# Side-chain preferences of a minibinder against a Streptosporangiales DNA-binding protein

A proline in a glycine- and proline-rich loop sits at the centre of the site considered here, on a DNA-binding protein from Streptosporangiales. Every structure and binding effect described is a computational prediction rather than a measurement.

Target sequence: MPARRLVTALVRPPLRLDAGRVHGPGLPPPVVAAVDRLRAELAEAPFRAPTADRLGELGLTPPVLAVAERAGTILRLPGDIVLLPGADRAALRVLHDLPQPFTVGRAREALDAPRRVTIALLEHLHRQGRTERLPEGHRVPEDEQPGD

Starting minibinder, 75 residues in two helices: SRRERRERRRRNIRRAMRMIRRLVRSYREEAREIREAYRRGGLSDEEFREELRELYEFYAVWIALYLREALRELQ

That proline, target Pro28, touches binder Leu23 on helix 1 and binder Phe58, Tyr59 and Trp62 on helix 2. Nearby, target Pro30 lies against binder Met19, Arg22, Leu23 and Ser26. To one side, binder Arg11 and Arg15 form salt bridges with target Asp53, while binder Tyr66 and Glu69 meet the target stretch from Gly59 to Val64. Each step makes one mutation in the running best, which is initially this starting binder.

## Around the proline loop and the acidic patch

Step 1. Our calculations indicate that R25A is roughly neutral toward complex formation, and it is not carried forward. Neither arginine nor alanine at this helix 1 position contacts the target consistently, so the long, charged side chain appears dispensable.

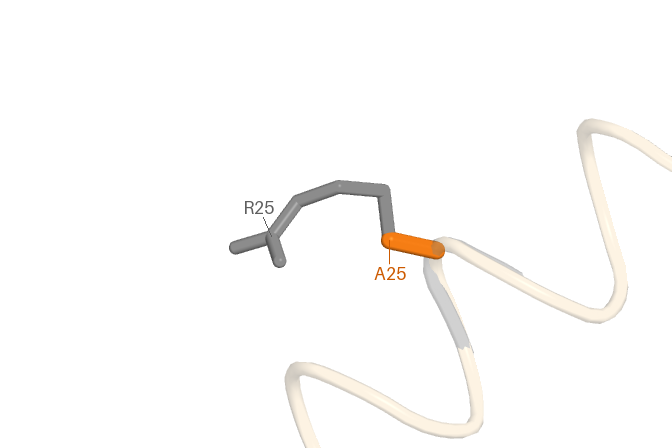
R25A, with the old side chain in gray and the new in orange; target residues, blue in close-ups, are too distant to appear here. Throughout, dashed lines are the polar contacts of just the one model drawn; the discussion ignores those that don't recur across predictions.

Step 2. Following E30Q, the target is predicted to be bound far worse than by the running best. Binder Glu30, on helix 1, only grazes target Pro29, yet with the neutral amide the complex cannot be modelled reliably. So slight a contact does not explain the loss, and the mutation is set aside.

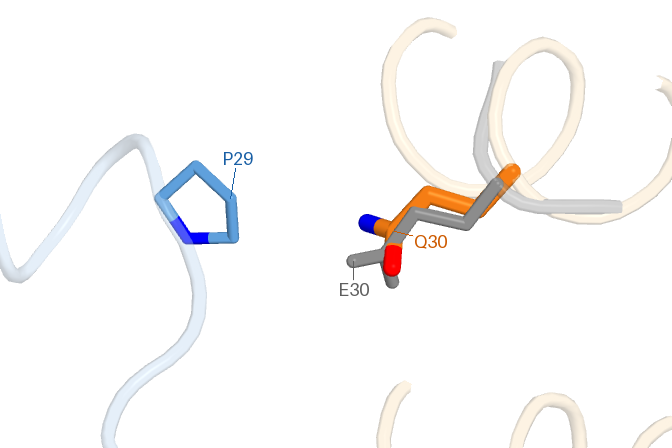
E30Q near target Pro29, with the variant laid onto the earlier pose.

Step 3. Adding R11Y to the binder is expected to make binding weaker. Binder Arg11, on helix 1, pairs with target Asp53, whereas tyrosine finds no lasting partner and the binder sits differently. An uncharged ring presumably cannot replace the attraction to the carboxylate, and arginine stays.

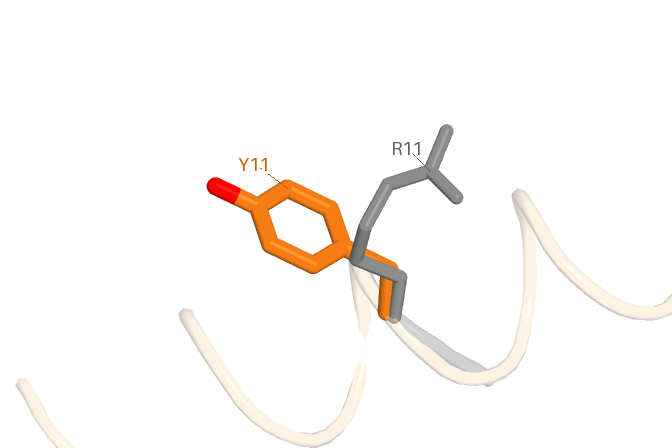
R11Y, with the old binder laid onto the new pose and no target residue in range.

Step 4. After R22K, the computed affinity for the target is lower. Binder Arg22 rests on target Pro30, but the shorter lysine does not. The pose shifts, separating binder Arg11 from target Asp53 and ending the packing of binder Tyr66 against target Gly59. Keeping the charge seems insufficient in this background, so the running best is unchanged.

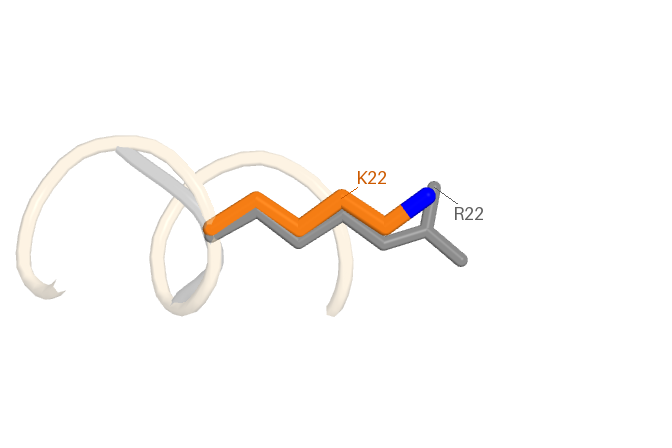
R22K, with no target residue close enough to draw.

Step 5. If the binder takes on Y59H, its engagement with the target is predicted to be severely impaired. Binder Tyr59, on helix 2, lies against target Pro28, and the histidine variant has no dependable placement. Aromatic faces pair well with proline rings, and the smaller, more polar imidazole may cover this one poorly. Tyrosine is retained.

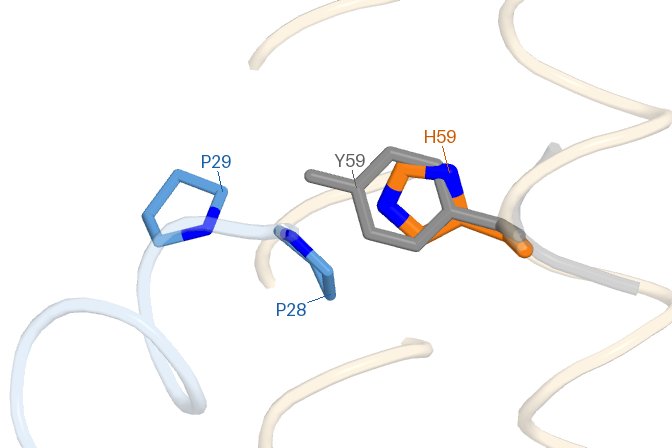
Y59H laid onto the earlier pose, beside target Pro28 and Pro29.

## Helix 2 and the target's N-terminal region

Step 6. The E51L variant, modelled in complex with the target, is seemingly a stronger binder. Binder Glu51, on helix 2, has no regular partner, but leucine meets Val7 and Val11 near the target's N terminus. A nonpolar side chain plausibly suits these valines better than a carboxylate does. The pose also shifts, bringing binder Leu43 onto target Val7 and binder Glu47 into a salt bridge with target Arg4. E51L becomes the running best.

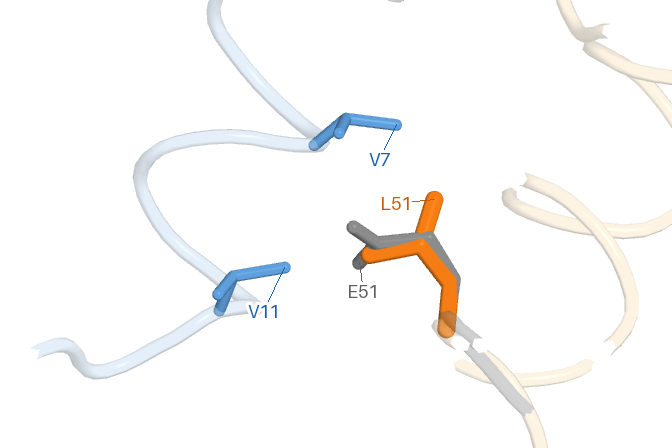
E51L with target Val7 and Val11.

Step 7. Our calculations indicate that V61E favors complex formation. Neither residue at this helix 2 position engages the target steadily. Elsewhere, binder Glu69 picks up target Pro63, while the contacts just gained by binder Leu43 and Glu47 lapse. These changes do not account for the benefit, although glutamate may suit a solvent-facing position. The running best is now E51L+V61E.

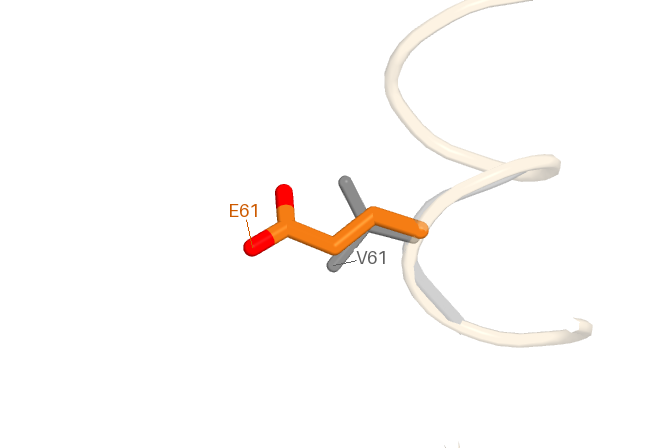
V61E, with no target residue near enough to show.

Step 8. Following E30Q in this new background, the target is predicted to be bound better than by the running best. Binder Glu30 has no stable contact here, whereas glutamine hydrogen-bonds to the backbone of target Pro13. As the pose adjusts, binder Phe58 reaches target Pro14, and binder Arg22 is no longer close to the like-charged target Arg37.

An amide can donate a hydrogen bond to a backbone carbonyl, which a carboxylate cannot. The contrast with step 2 suggests that the intervening mutations bring this partner within reach. The running best becomes E30Q+E51L+V61E.

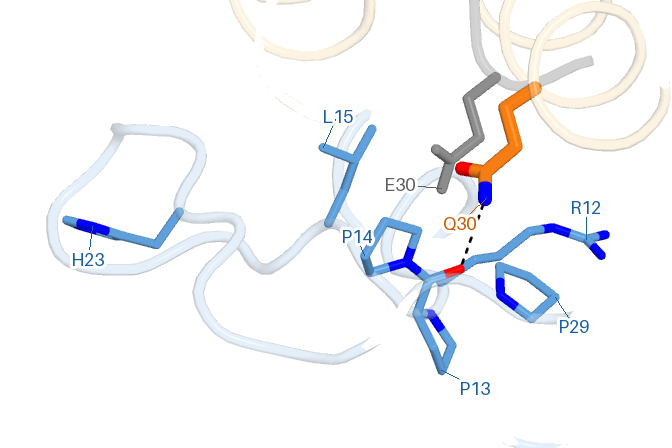
E30Q among target Arg12, Pro13, Pro14, Leu15, His23 and Pro29.

Step 9. Adding E50D is expected to leave binding about the same. Neither acid at this helix 2 position holds on to the target, so shortening the side chain probably matters little. Binder Leu55 loses touch with target Leu15 at no evident cost. The mutation is not kept.

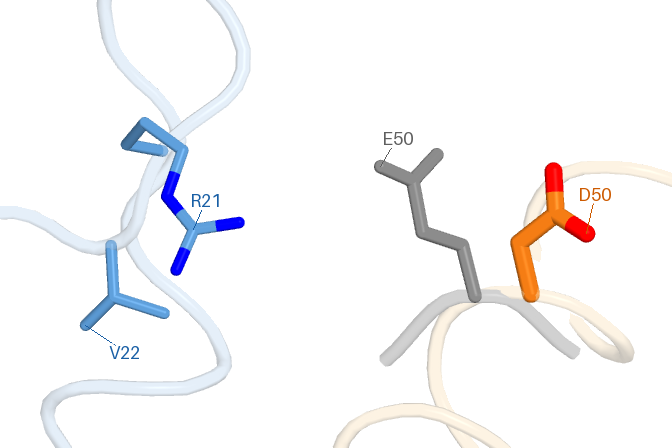
E50D near target Arg21 and Val22.

## The central patch and its polar flank

Step 10. After E69Y, the computed affinity is essentially unchanged. Binder Glu69, late in helix 2, contacts target Thr61 and Pro63, and tyrosine adds target Pro62. Meanwhile, binder Tyr66 trades packing against target Gly59 for target Thr61, and binder Arg22 approaches target Arg37. The gains and losses may cancel, and glutamate remains.

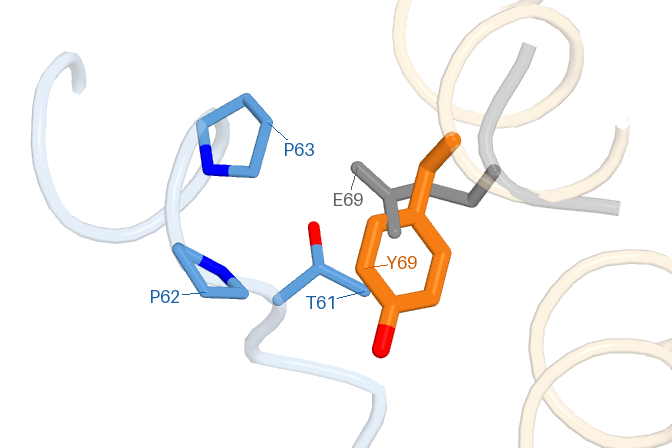
E69Y with target Thr61, Pro62 and Pro63.

Step 11. If the binder takes on L23D, its modelled engagement is greatly impaired. Binder Leu23, on helix 1, nestles against target Pro28 and Pro30, and no credible complex emerges with aspartate. Placing a charge against two nonpolar rings would probably cost both packing and hydration. Leucine stays.

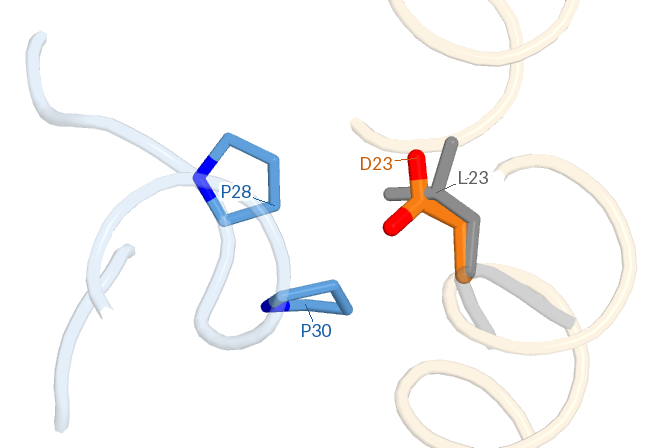
L23D laid onto the earlier pose, with target Pro28 and Pro30.

Step 12. Modelled with the target, the R15Q variant appears to be a weaker binder. Binder Arg15, on helix 1, forms a salt bridge with target Asp53 and lies along target Gly56 and Glu57. Glutamine instead hydrogen-bonds to the backbone of target Glu57 and touches that residue and target Gly59, which binder Met19 relinquishes. The new bond apparently does not repay the lost charge pair, so arginine is kept.

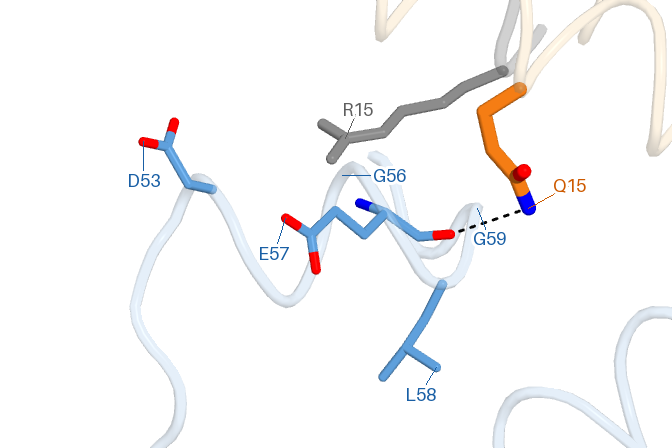
R15Q with target Asp53 and the segment from Gly56 to Gly59.

Step 13. Our calculations indicate that R22K, made on the present running best, is about neutral toward complex formation. Unlike in step 4, lysine maintains the contact with target Pro30. Tolerance may therefore depend on whether the pose lets the shorter side chain reach the proline. The mutation is not adopted.

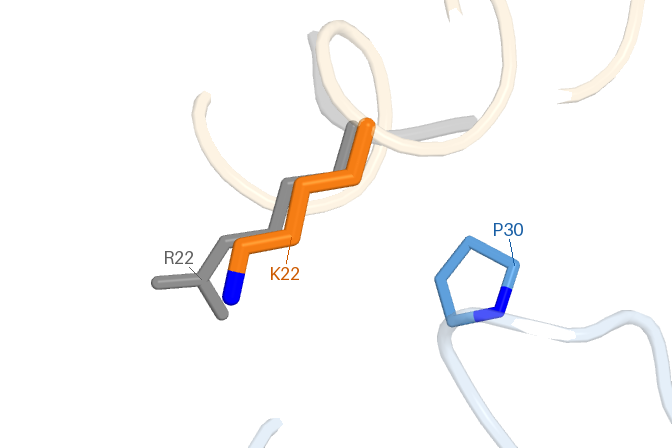
R22K beside target Pro30.

## Along both binder helices

Step 14. Following E33I, the target is predicted to be bound much worse than by the running best. Binder Glu33, on helix 1, only brushes target Leu10. Isoleucine might seem a natural partner for leucine, yet the variant cannot be placed with confidence. The contacts offer no explanation, and the mutation is dropped.

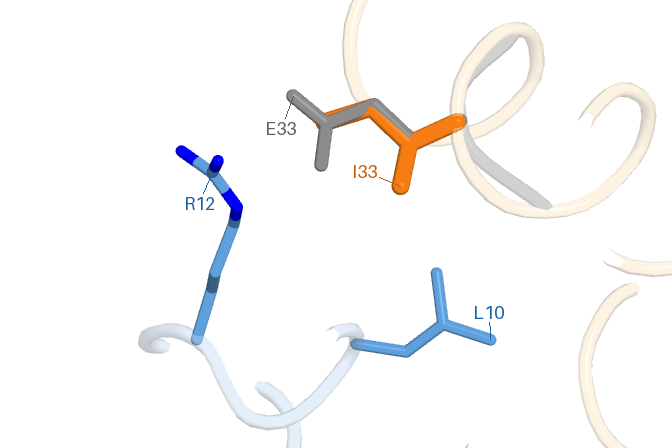
E33I laid onto the earlier pose, near target Leu10 and Arg12.

Step 15. Adding R18V is expected to make little difference to binding. Binder Arg18, on helix 1, has only marginal contact with target Glu57, and valine has no persistent partner. Binder Arg22 moves near target Arg37 without a clear penalty. Lacking a salt bridge, binder Arg18 seems less important than binder Arg11 or Arg15. The running best stands.

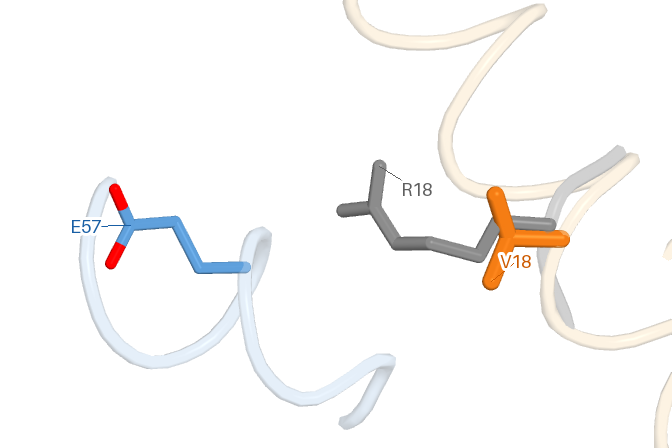
R18V near target Glu57.

Step 16. After E33Y, the computed affinity is far lower. The glancing contact of binder Glu33 with target Leu10 again gives way to an uncertain complex. Since an aromatic ring fares like isoleucine, the poor helix-forming tendency of β-branched residues is unlikely to be the whole cause. Glutamate is retained.

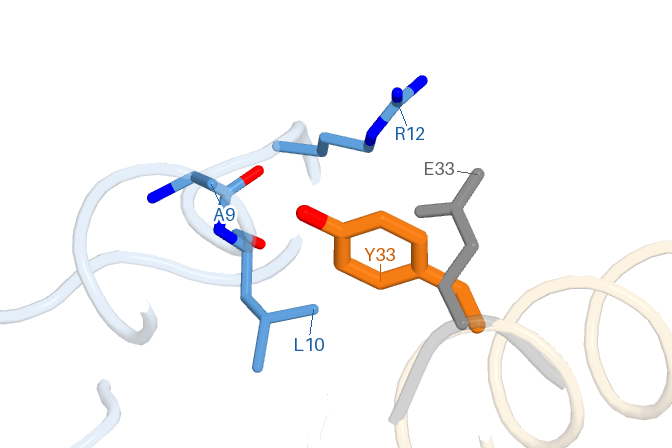
E33Y laid onto the earlier pose, with target Ala9, Leu10 and Arg12.

Step 17. If the binder takes on E54A, its engagement is predicted to be preserved. Both glutamate and alanine at this helix 2 position touch target Val22, suggesting that the carbon nearest the backbone suffices. Binder Glu47 gains contact with target Val7, while binder Tyr66 stops packing against target Gly59. The mutation is not carried forward.

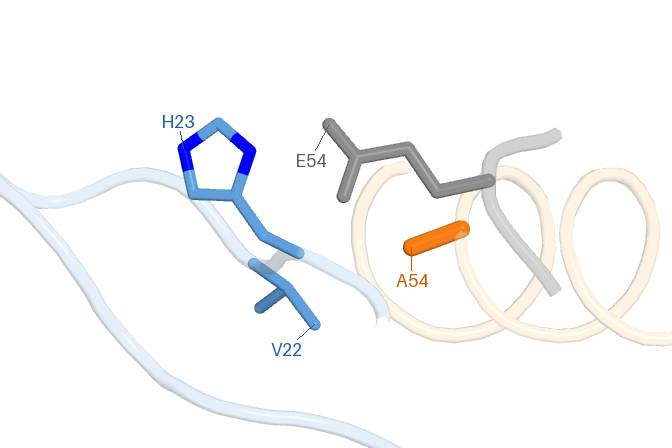
E54A with target Val22 and His23.

Step 18. The W62L variant is modelled as a far weaker binder. Binder Trp62, on helix 2, spans target Leu27, Pro28, Val31, Val64 and Val67, linking the proline loop to a neighbouring helix. With leucine, no trustworthy pose is found. Although also hydrophobic, leucine is probably too small to cover the same surface, and tryptophan stays.

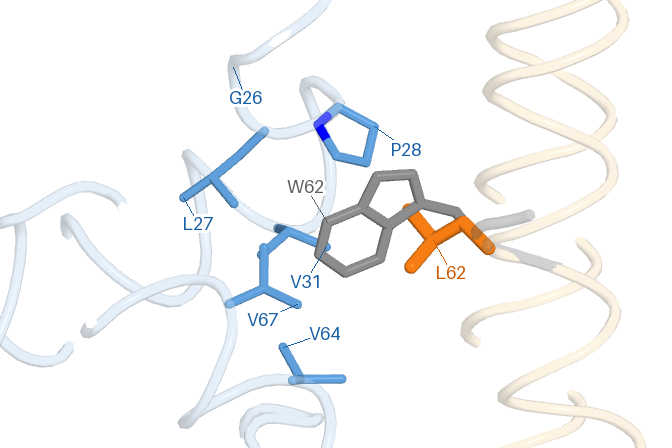
W62L laid onto the earlier pose, amid target Gly26, Leu27, Pro28, Val31, Val64 and Val67.

Step 19. Our calculations indicate that E33M strongly disfavors complex formation. Even flexible, helix-friendly methionine leaves the pose unresolved, and it is discarded. The faint contact with target Leu10 cannot explain this sensitivity. All three replacements of binder Glu33 remove a negative charge and add nonpolar surface, so either feature could be responsible.

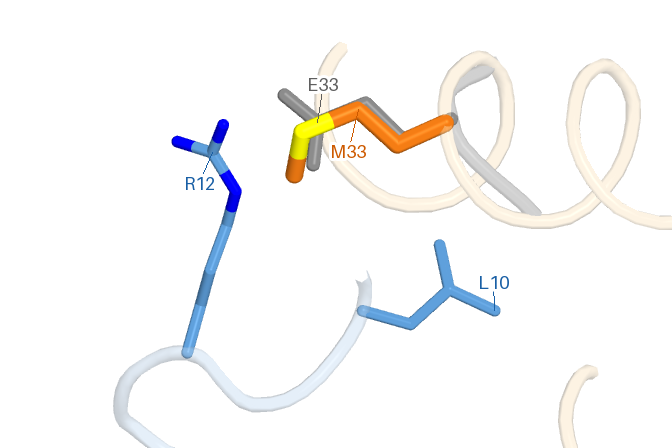
E33M laid onto the earlier pose, near target Leu10 and Arg12.

## The whole interface

The best design overall is E30Q+E51L+V61E. It is predicted to bind far better than the starting minibinder, and its interface is modelled with confidence.

Final sequence: SRRERRERRRRNIRRAMRMIRRLVRSYREQAREIREAYRRGGLSDEEFRELLRELYEFYAEWIALYLREALRELQ

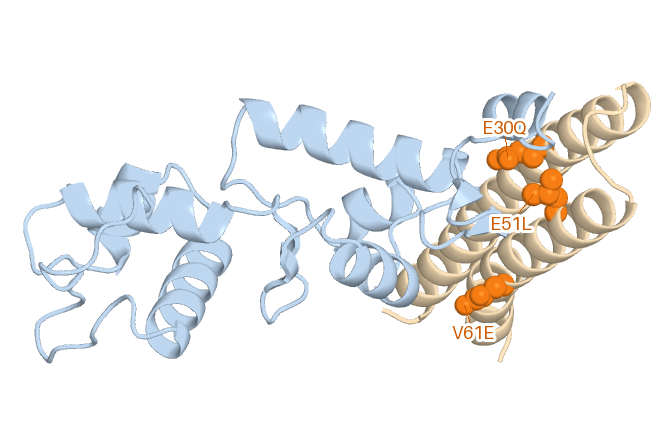
The final complex, with the target in pale blue, the binder in pale orange and the mutated side chains as orange spheres.

The predictions favor a nonpolar, aromatic centre around target Pro28 and Pro30: an aliphatic residue at binder Leu23, a full aromatic ring at binder Tyr59 and the broad indole of binder Trp62. Binder Met19, Phe58 and Tyr66 extend this surface, the last with a hydrogen bond to the backbone of target Gly59, although none is tested by mutation. On the acidic flank, the models favor positive charges at binder positions 11 and 15, facing target Asp53.

Toward the target's N terminus, an amide at binder position 30 is favored for bonding to target Pro13, with E51L+V61E in place but not in the starting design. Neither binder Leu51 nor binder Glu61 is among the final contacts, so their benefit may be indirect. Instead, binder Ala37, Leu43 and Leu55 together cover the nonpolar target residues Val7, Leu10 and Leu15.

The mutations tried at binder positions 18, 25, 50, 54 and 69 change predicted binding little, and arginine is the safer residue at binder position 22. The predictions argue against making the central side chains smaller or more polar, neutralizing either partner of target Asp53, or exchanging binder Glu33 for a hydrophobic residue.